# Mutating a minibinder against a GIY-YIG nuclease family protein

The target is a GIY-YIG nuclease family protein from the Terrabacteria group: MLDLPRQPGTYVLFVRLDNPCAISVGRRGTAALEPGLYAYTGSALGPGGLAARIDRHLRRNKRPHWHIDGLTTAAPVTALWWHEGPHRLECQWAAALGAGPGTVVPVPRFGASDCRCPAHLFRVAPSALPHLWDVVGRPAWLDLLYT

The starting design is a 68-residue minibinder: MKVLGYASKGDEVMLAFEYKGFYYVLAYRGGKVAFPIFYFSKKDIKKQEKYLKEAIKLFEEFVKKVLQ

Co-folded model of the target and the binder:
Amino acid sequence: MLDLPRQPGTYVLFVRLDNPCAISVGRRGTAALEPGLYAYTGSALGPGGLAARIDRHLRRNKRPHWHIDGLTTAAPVTALWWHEGPHRLECQWAAALGAGPGTVVPVPRFGASDCRCPAHLFRVAPSALPHLWDVVGRPAWLDLLYT
Amino acid sequence: MKVLGYASKGDEVMLAFEYKGFYYVLAYRGGKVAFPIFYFSKKDIKKQEKYLKEAIKLFEEFVKKVLQ
Repeated sequence: MLDLPRQPGTYVLFVRLDNPCAISVGRRGTAALEPGLYAYTGSALGPGGLAARIDRHLRRNKRPHWHIDGLTTAAPVTALWWHEGPHRLECQWAAALGAGPGTVVPVPRFGASDCRCPAHLFRVAPSALPHLWDVVGRPAWLDLLYT
Repeated sequence: MKVLGYASKGDEVMLAFEYKGFYYVLAYRGGKVAFPIFYFSKKDIKKQEKYLKEAIKLFEEFVKKVLQ
């Protein structure tokens, strides 16, 4: 069981995709995702805060509600970055991730329906992760695969 | 091990590196070593897990050098 705050915050989910995967993107149909390391930014501003929202994403047996659920059902979340605070940092973090060296936007506008960001889902280069972590303010982190 | 990139500030270090054909990203903060995320090639995931303890030891030595 993860010991995450029940407070508002911003987070990044990391998903390692070992095989090609198709996910639903609503009326746009499906998108094919190549194998790689994916980062998804989100906000937990509702009841139960970071703990509730992230616990929901970690469940593999769930009825899809968000487009990210297609990815998190197909492959496990392997790591988290998070920051506790009432101010929504989601778009700032998405801009930073999107500007990372070797970062790819696999699905334009994914997770960005409420803003003008190019996307909130990225395929990231592992070599860029220390830089990205630094520029988003070195958030708290947890590894979910190897403990 | 082949260093691919790192960030260091104060007593915090995050390192991305390649070891035995696999990629690792490890972090150190406040006296603790953790494994915030890693990415592996398309190779056998069980082999990557096999080398994880070795990768952590290499990372700990890197942190000692960086934080001296």

The binder's strands lie across a target helix carrying S127, L129, P130 and W133, and reach target R138 and W141. The binder loop after strand 4 meets target F14, R16, A79 and Y146.

All structures and binding outcomes here are computed predictions, not measurements. Each variant is made from the best design so far, called the incumbent, and mutations always refer to the binder.

## E12I and L15G

Are E12I and L15G favourable or unfavourable for binding? Strongly unfavourable, by prediction.

In strand 2, E12 forms a salt bridge with target R138, while L15 grazes target P130. The variant has no reliable pose. Isoleucine cannot pair with arginine's charge, and glycine may loosen the strand.

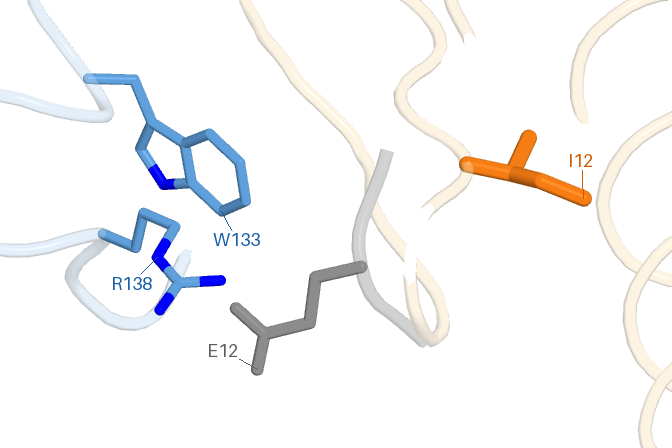
E12I overlaid on the earlier pose near target W133 and R138, with the old side chain gray, the new one orange and target residues blue. The close-ups each come from a single predicted structure, whose polar contacts are dashed; a bond that most other predictions lack is treated as absent in the text.

## I37F and S41T

Do I37F and S41T affect binding? They seem to: predicted binding improves, and both are kept.

Loop residue 37 rests against target F14, A79 and L129 before and after, and a ring may fill this hydrophobic patch better. Residue 41 makes no lasting contact either way. Binder F35 gains a backbone hydrogen bond to target D143, R29 shifts its hydrogen bonding to target W141, and E12 loses its salt bridge.

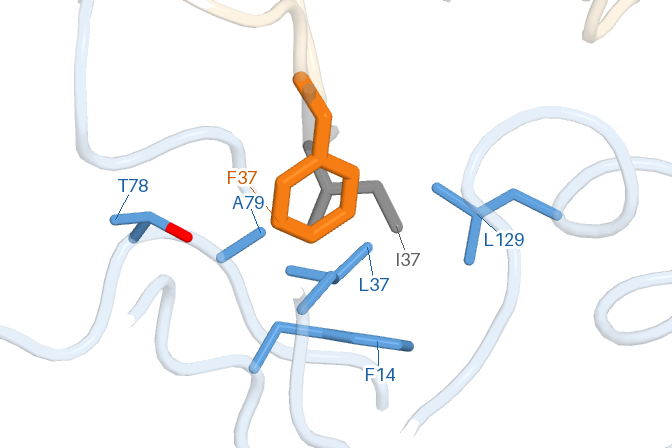
I37F among target F14, A79 and L129.

## M14R and Y39Q

Is the M14R, Y39Q variant an improvement over the incumbent? No, it is predicted to be a large step backward.

M14 in strand 2 lies against target L129, P130 and W133, whereas loop residue Y39 only brushes target R16 and D18. No dependable pose emerges, plausibly because arginine brings charge onto a nonpolar surface.

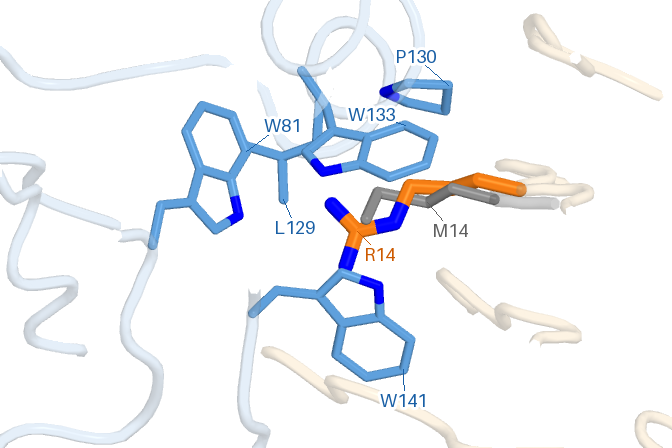
M14R beside target L129, P130 and W133.

## K9M, V25K, A27E and F40Y

Are K9M, V25K, A27E and F40Y favourable or unfavourable together? Very unfavourable in the model.

In strand 3, V25 covers target L129 and A27 covers target W141. K9 leans on target R138, and F40 skims target R16. The variant cannot be placed with confidence, and charging the two hydrophobic strand positions is a likely cause.

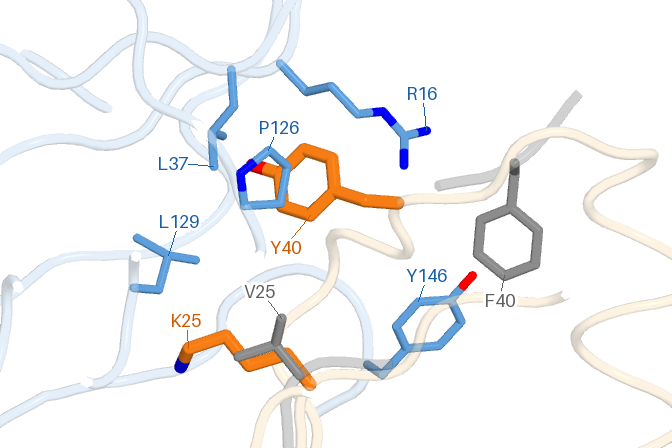
F40Y and V25K overlaid on the earlier pose near target R16, P126 and L129.

## A16I, F38L and F40W

Do A16I, F38L and F40W change binding? Apparently so: predicted binding weakens sharply.

A16 in strand 2 sits against target S127 and P130. In the loop, F38 meets target Y146 and makes a backbone hydrogen bond to target R16, which F40 grazes. The new pose is uncertain; isoleucine may crowd the helix, or the altered loop may fit poorly.

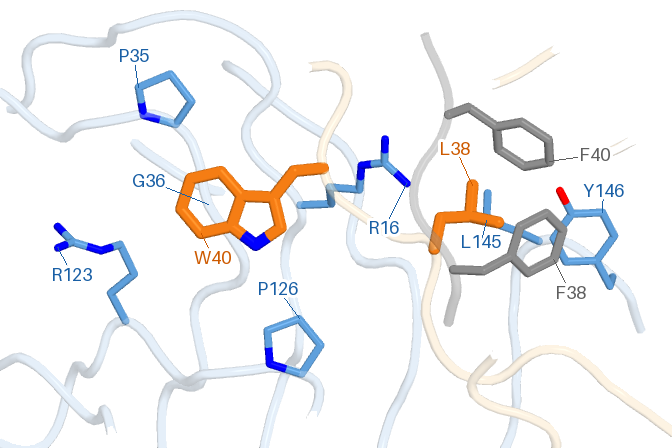
F38L and F40W near target R16 and Y146.

## A7V, Y23D and F35P

Is the A7V, Y23D, F35P variant an improvement? Yes, a predicted improvement, and it becomes the incumbent.

In strand 1, V7 keeps alanine's contacts with target P130, W133 and D134, perhaps filling the space more snugly. P35 gives up a backbone hydrogen bond to target D143 and packing against target Y146. Residue 23 has no steady partner. Elsewhere, binder K9 and E12 gain salt bridges to target D134 and R138, respectively.

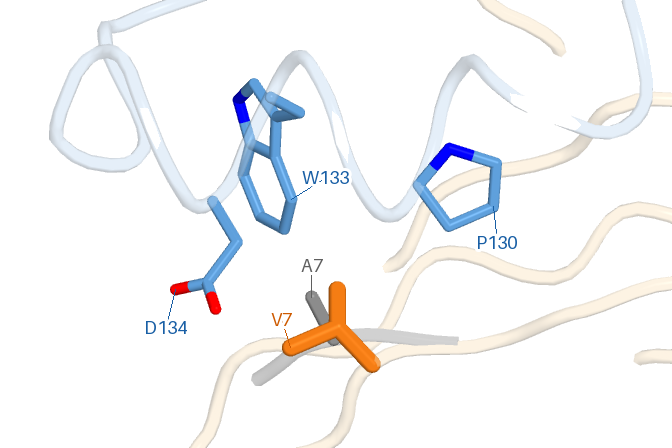
A7V beside target P130, W133 and D134.

## G5R and Y39Q

Are G5R and Y39Q favourable or unfavourable? Neither; the prediction looks neutral, and the incumbent stays.

Where G5 skims the target helix, R5 hydrogen-bonds to the backbone of target S127 and touches target A128. Q39 adds a backbone hydrogen bond to target R16. These extra contacts bring no evident benefit.

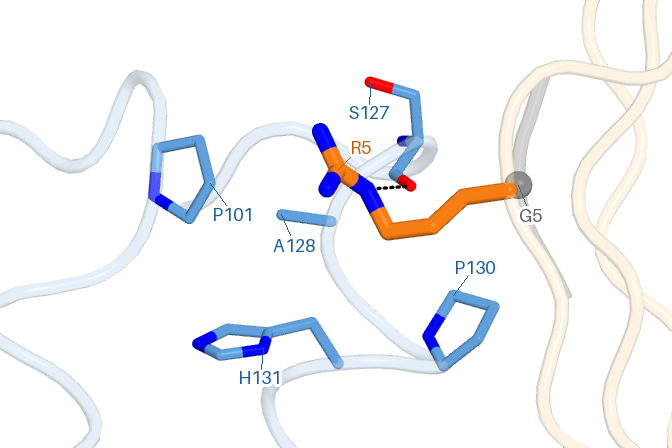
G5R near target S127, A128 and P130.

## Y6F and P35L

Do Y6F and P35L affect binding? They don't appear to in the model, and neither is kept.

Strand 1 residue 6 grazes target P130 with or without its hydroxyl. In strand 4, L35 meets target D143 more fully than proline does, but a hydrocarbon probably gains little from an aspartate.

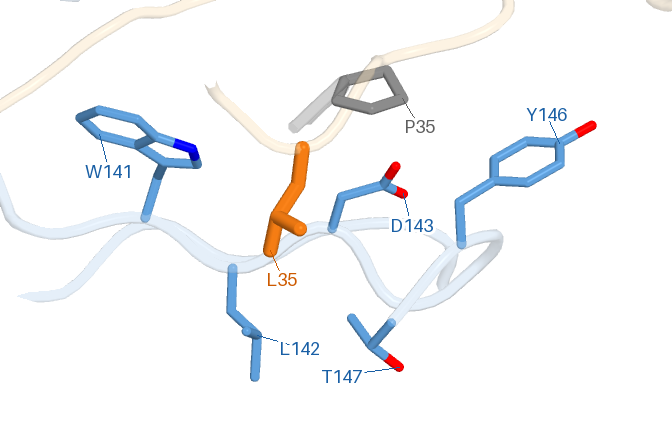
P35L near target W141, D143 and Y146.

## V25W and I45N

Does the V25W, I45N variant improve on the incumbent? No, its predicted binding is far worse.

V25 fits against target P126 and L129, and I45 in the binder's helix touches target D18. The variant finds no convincing pose. Tryptophan may be too large here, and asparagine may destabilise the helix.

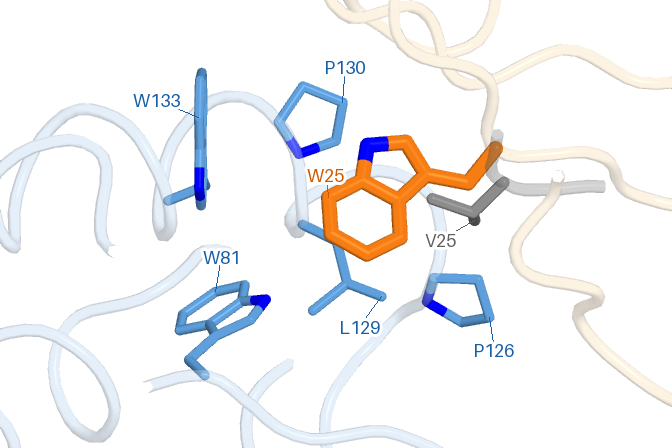
V25W near target P126, L129 and W133.

## E12F, M14I and F37L

Are E12F, M14I and F37L favourable or unfavourable? They are predicted to be highly unfavourable.

E12 pairs with target R138, M14 covers target L129, P130 and W133, and F37 now touches target W81. With no trustworthy pose, the lost charge and the reshaped hydrophobic side chains all remain suspects.

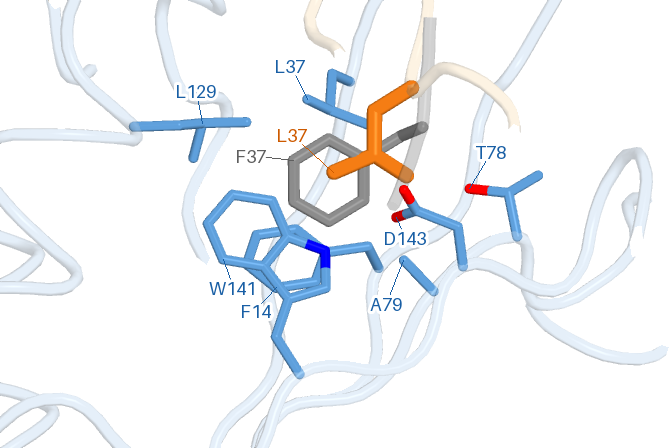
F37L near target F14, A79 and L129.

## K9Q, E12L and L15I

Do K9Q, E12L and L15I alter binding? They seem to: modelled binding weakens greatly.

K9 and E12 form salt bridges with target D134 and R138, while L15 hardly reaches the target. The variant's placement is unresolved, possibly because neutral side chains can sustain neither bridge.

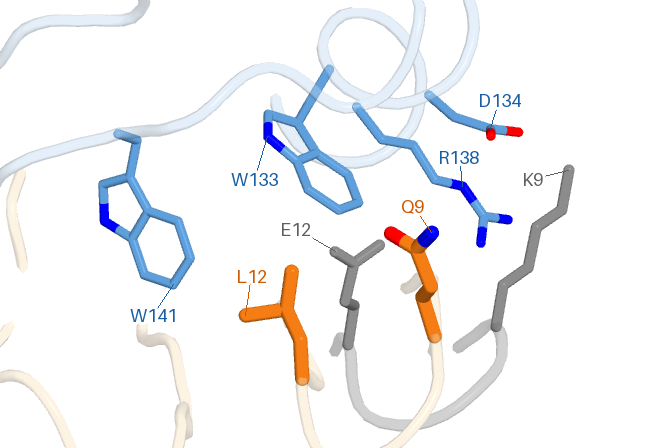
K9Q and E12L near target W133, D134 and R138.

## V13A, M14D and R29K

Is the V13A, M14D, R29K variant an improvement? No, the prediction is a major setback.

V13 only brushes target W133, but M14 covers the helix's nonpolar face, and R29 hydrogen-bonds to the backbone of target R138 and P139. No reliable pose results. Burying aspartate is probably costly, and lysine may not reproduce arginine's hydrogen bonds.

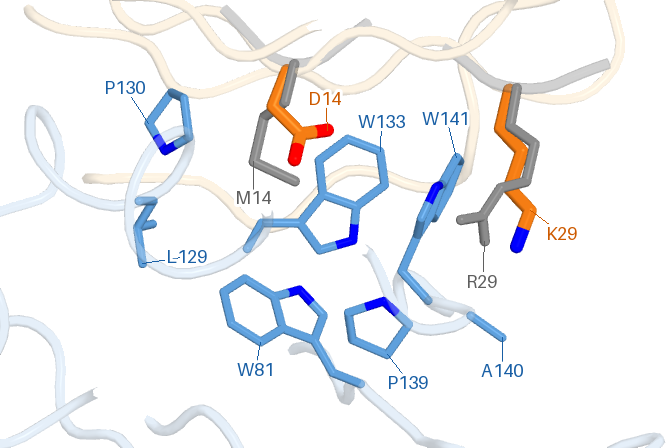
M14D and R29K overlaid on the earlier pose near target L129, W133 and P139.

## V7L, E12M, V13F and L52Y

Are V7L, E12M, V13F and L52Y favourable or unfavourable? Markedly unfavourable, according to the model.

V7 nestles against the target helix, E12 pairs with target R138, V13 skims target W133, and helix residue L52 meets target Y146. The variant has no clear pose. Added bulk, the lost charge or both could be responsible.

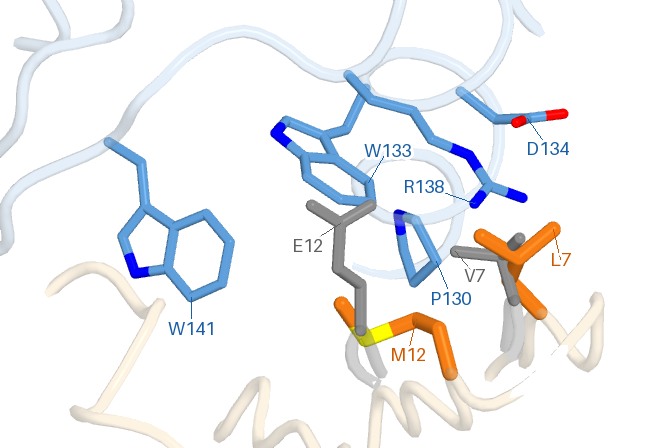
V7L and E12M near target P130, W133 and R138.

## L4P and P35F

Do L4P and P35F affect binding? It seems so: predicted binding weakens.

Residue 4 still touches target S127, F35 reaches target Y146, and binder Y39 gains a backbone hydrogen bond to target R16. The contacts do not explain the decline, though proline may distort strand 1.

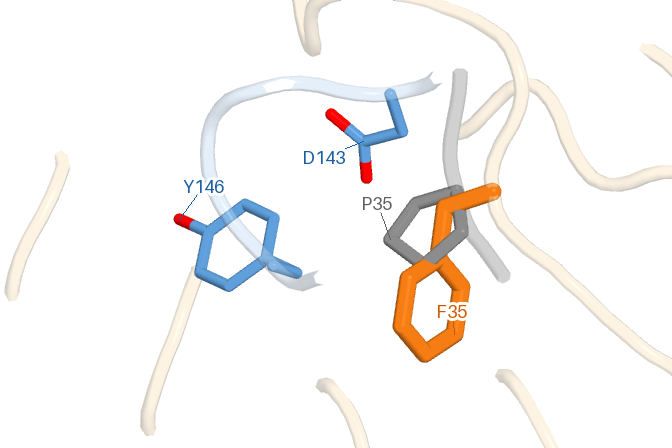
P35F beside target D143 and Y146.

## G10D, F22L, P36M and Y39F

Does the G10D, F22L, P36M, Y39F variant beat the incumbent? Yes, predicted binding improves, and all four carry forward.

Three loop positions with little previous contact now engage. D10 forms a salt bridge with target R138, and M36 lies against target W81 and W141. F39 meets target L145 and Y146 and makes a backbone hydrogen bond to target R16. Residue 22 remains without a steady contact. Charge pairing and hydrophobic coverage may both contribute.

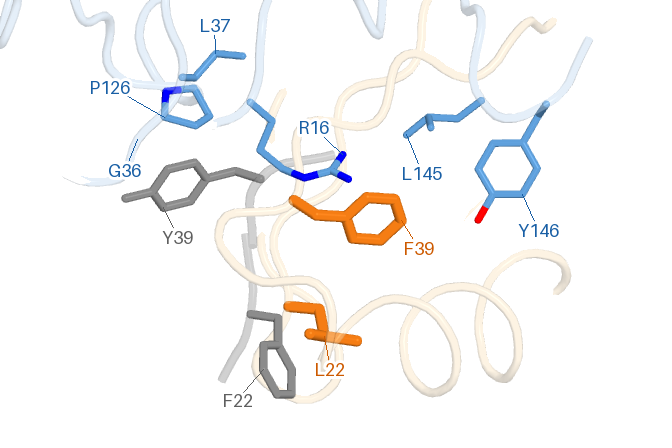
Y39F and F22L, shown with target R16, L145 and Y146.

## E12K, F37L and L52Y

Are E12K, F37L and L52Y favourable or unfavourable? Unfavourable, by prediction.

K12 puts a positive charge beside target R138, probably turning attraction into repulsion. Binder residue 37 moves from target Y146 to target F14 and A79, and residue 52 loses its faint contact with target Y146. Binder R29 also loses its hydrogen bonds to the target backbone.

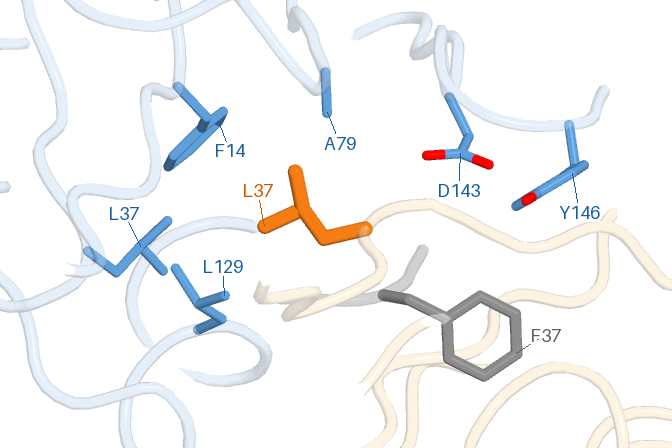
F37L among target F14, A79 and Y146.

## R29Y, P35R and F39Q

Do R29Y, P35R and F39Q change binding? They appear to: computed binding is much weaker.

Y29 still touches target W133 but lacks arginine's hydrogen bonds and its contact with target W141. Q39 loses phenylalanine's contacts, and residue 35 stays peripheral. Binder F37 and F38 also change contacts, suggesting that the loop rearranges.

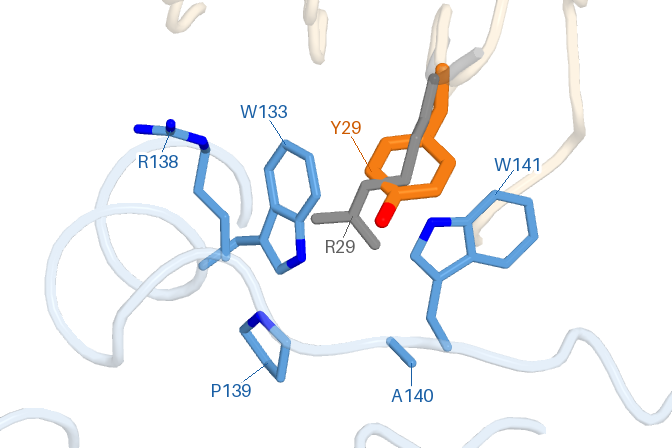
R29Y near target W133, R138, P139 and W141.

## L26I, A34I and F40Y

Is the L26I, A34I, F40Y variant an improvement? Yes, a large predicted improvement, and all three are kept.

In strand 4, I34 offers target W141 more hydrophobic surface than alanine does. Residue 40 leaves target P126 and grazes target R16, while residue 26 has no steady contact. Binder F38 gains packing and a backbone hydrogen bond with target T78. Better seating of strand and loop is plausible, but no single mutation can be credited.

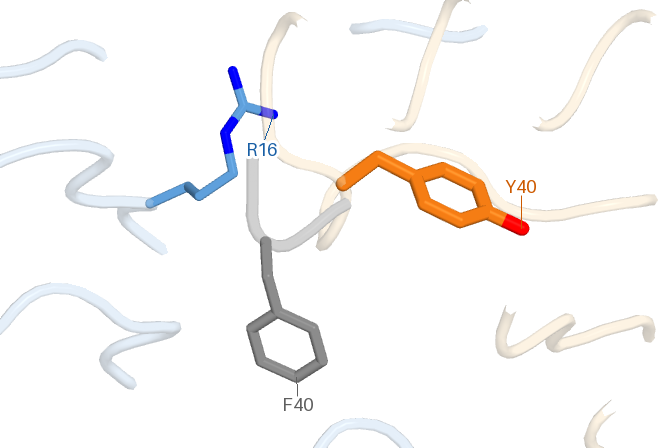
F40Y near target R16, with the old binder overlaid on the new pose.

## The resulting design

This last variant is the best overall, with a confidently modelled interface and far better predicted binding than the start. It carries A7V, G10D, F22L, Y23D, L26I, A34I, F35P, P36M, I37F, Y39F, F40Y and S41T.

Its sequence is: MKVLGYVSKDDEVMLAFEYKGLDYVIAYRGGKVIPMFFFYTKKDIKKQEKYLKEAIKLFEEFVKKVLQ

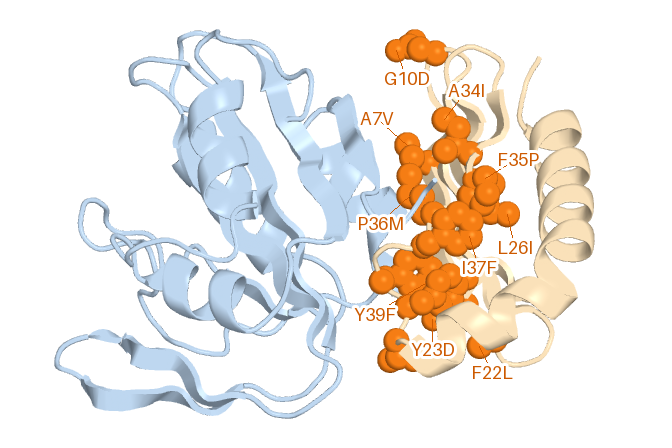
The final complex, with the target pale blue, the binder pale orange and side chains that differ from the start as orange spheres.

## What this target wants

The predictions favour a closely fitted nonpolar face against the target helix. Binder L4, V7, M14 and A16 cover target S127, P130 and W133, while binder A27, I34 and M36 gather around target W141.

Beside this face, they favour complementary charges: binder K9 for target D134, and acidic residues at binder positions 10 and 12 for target R138. Arginine suits binder position 29, where it both packs against tryptophans and hydrogen-bonds to the target backbone.

In the loop, they favour aromatic side chains. Binder F37 meets target Y146, F38 covers target F14, L37, A79 and L129, and F39 meets target L37 and P126. Backbone hydrogen bonds tie this loop to target T78 and D143.

The predictions disfavour variants that put charge at binder positions 14, 25 or 27, add bulk at 16 or 25, replace E12 or R29, or shorten F37 or F38 to leucine. Because every variant combines mutations, these individual preferences remain inferences.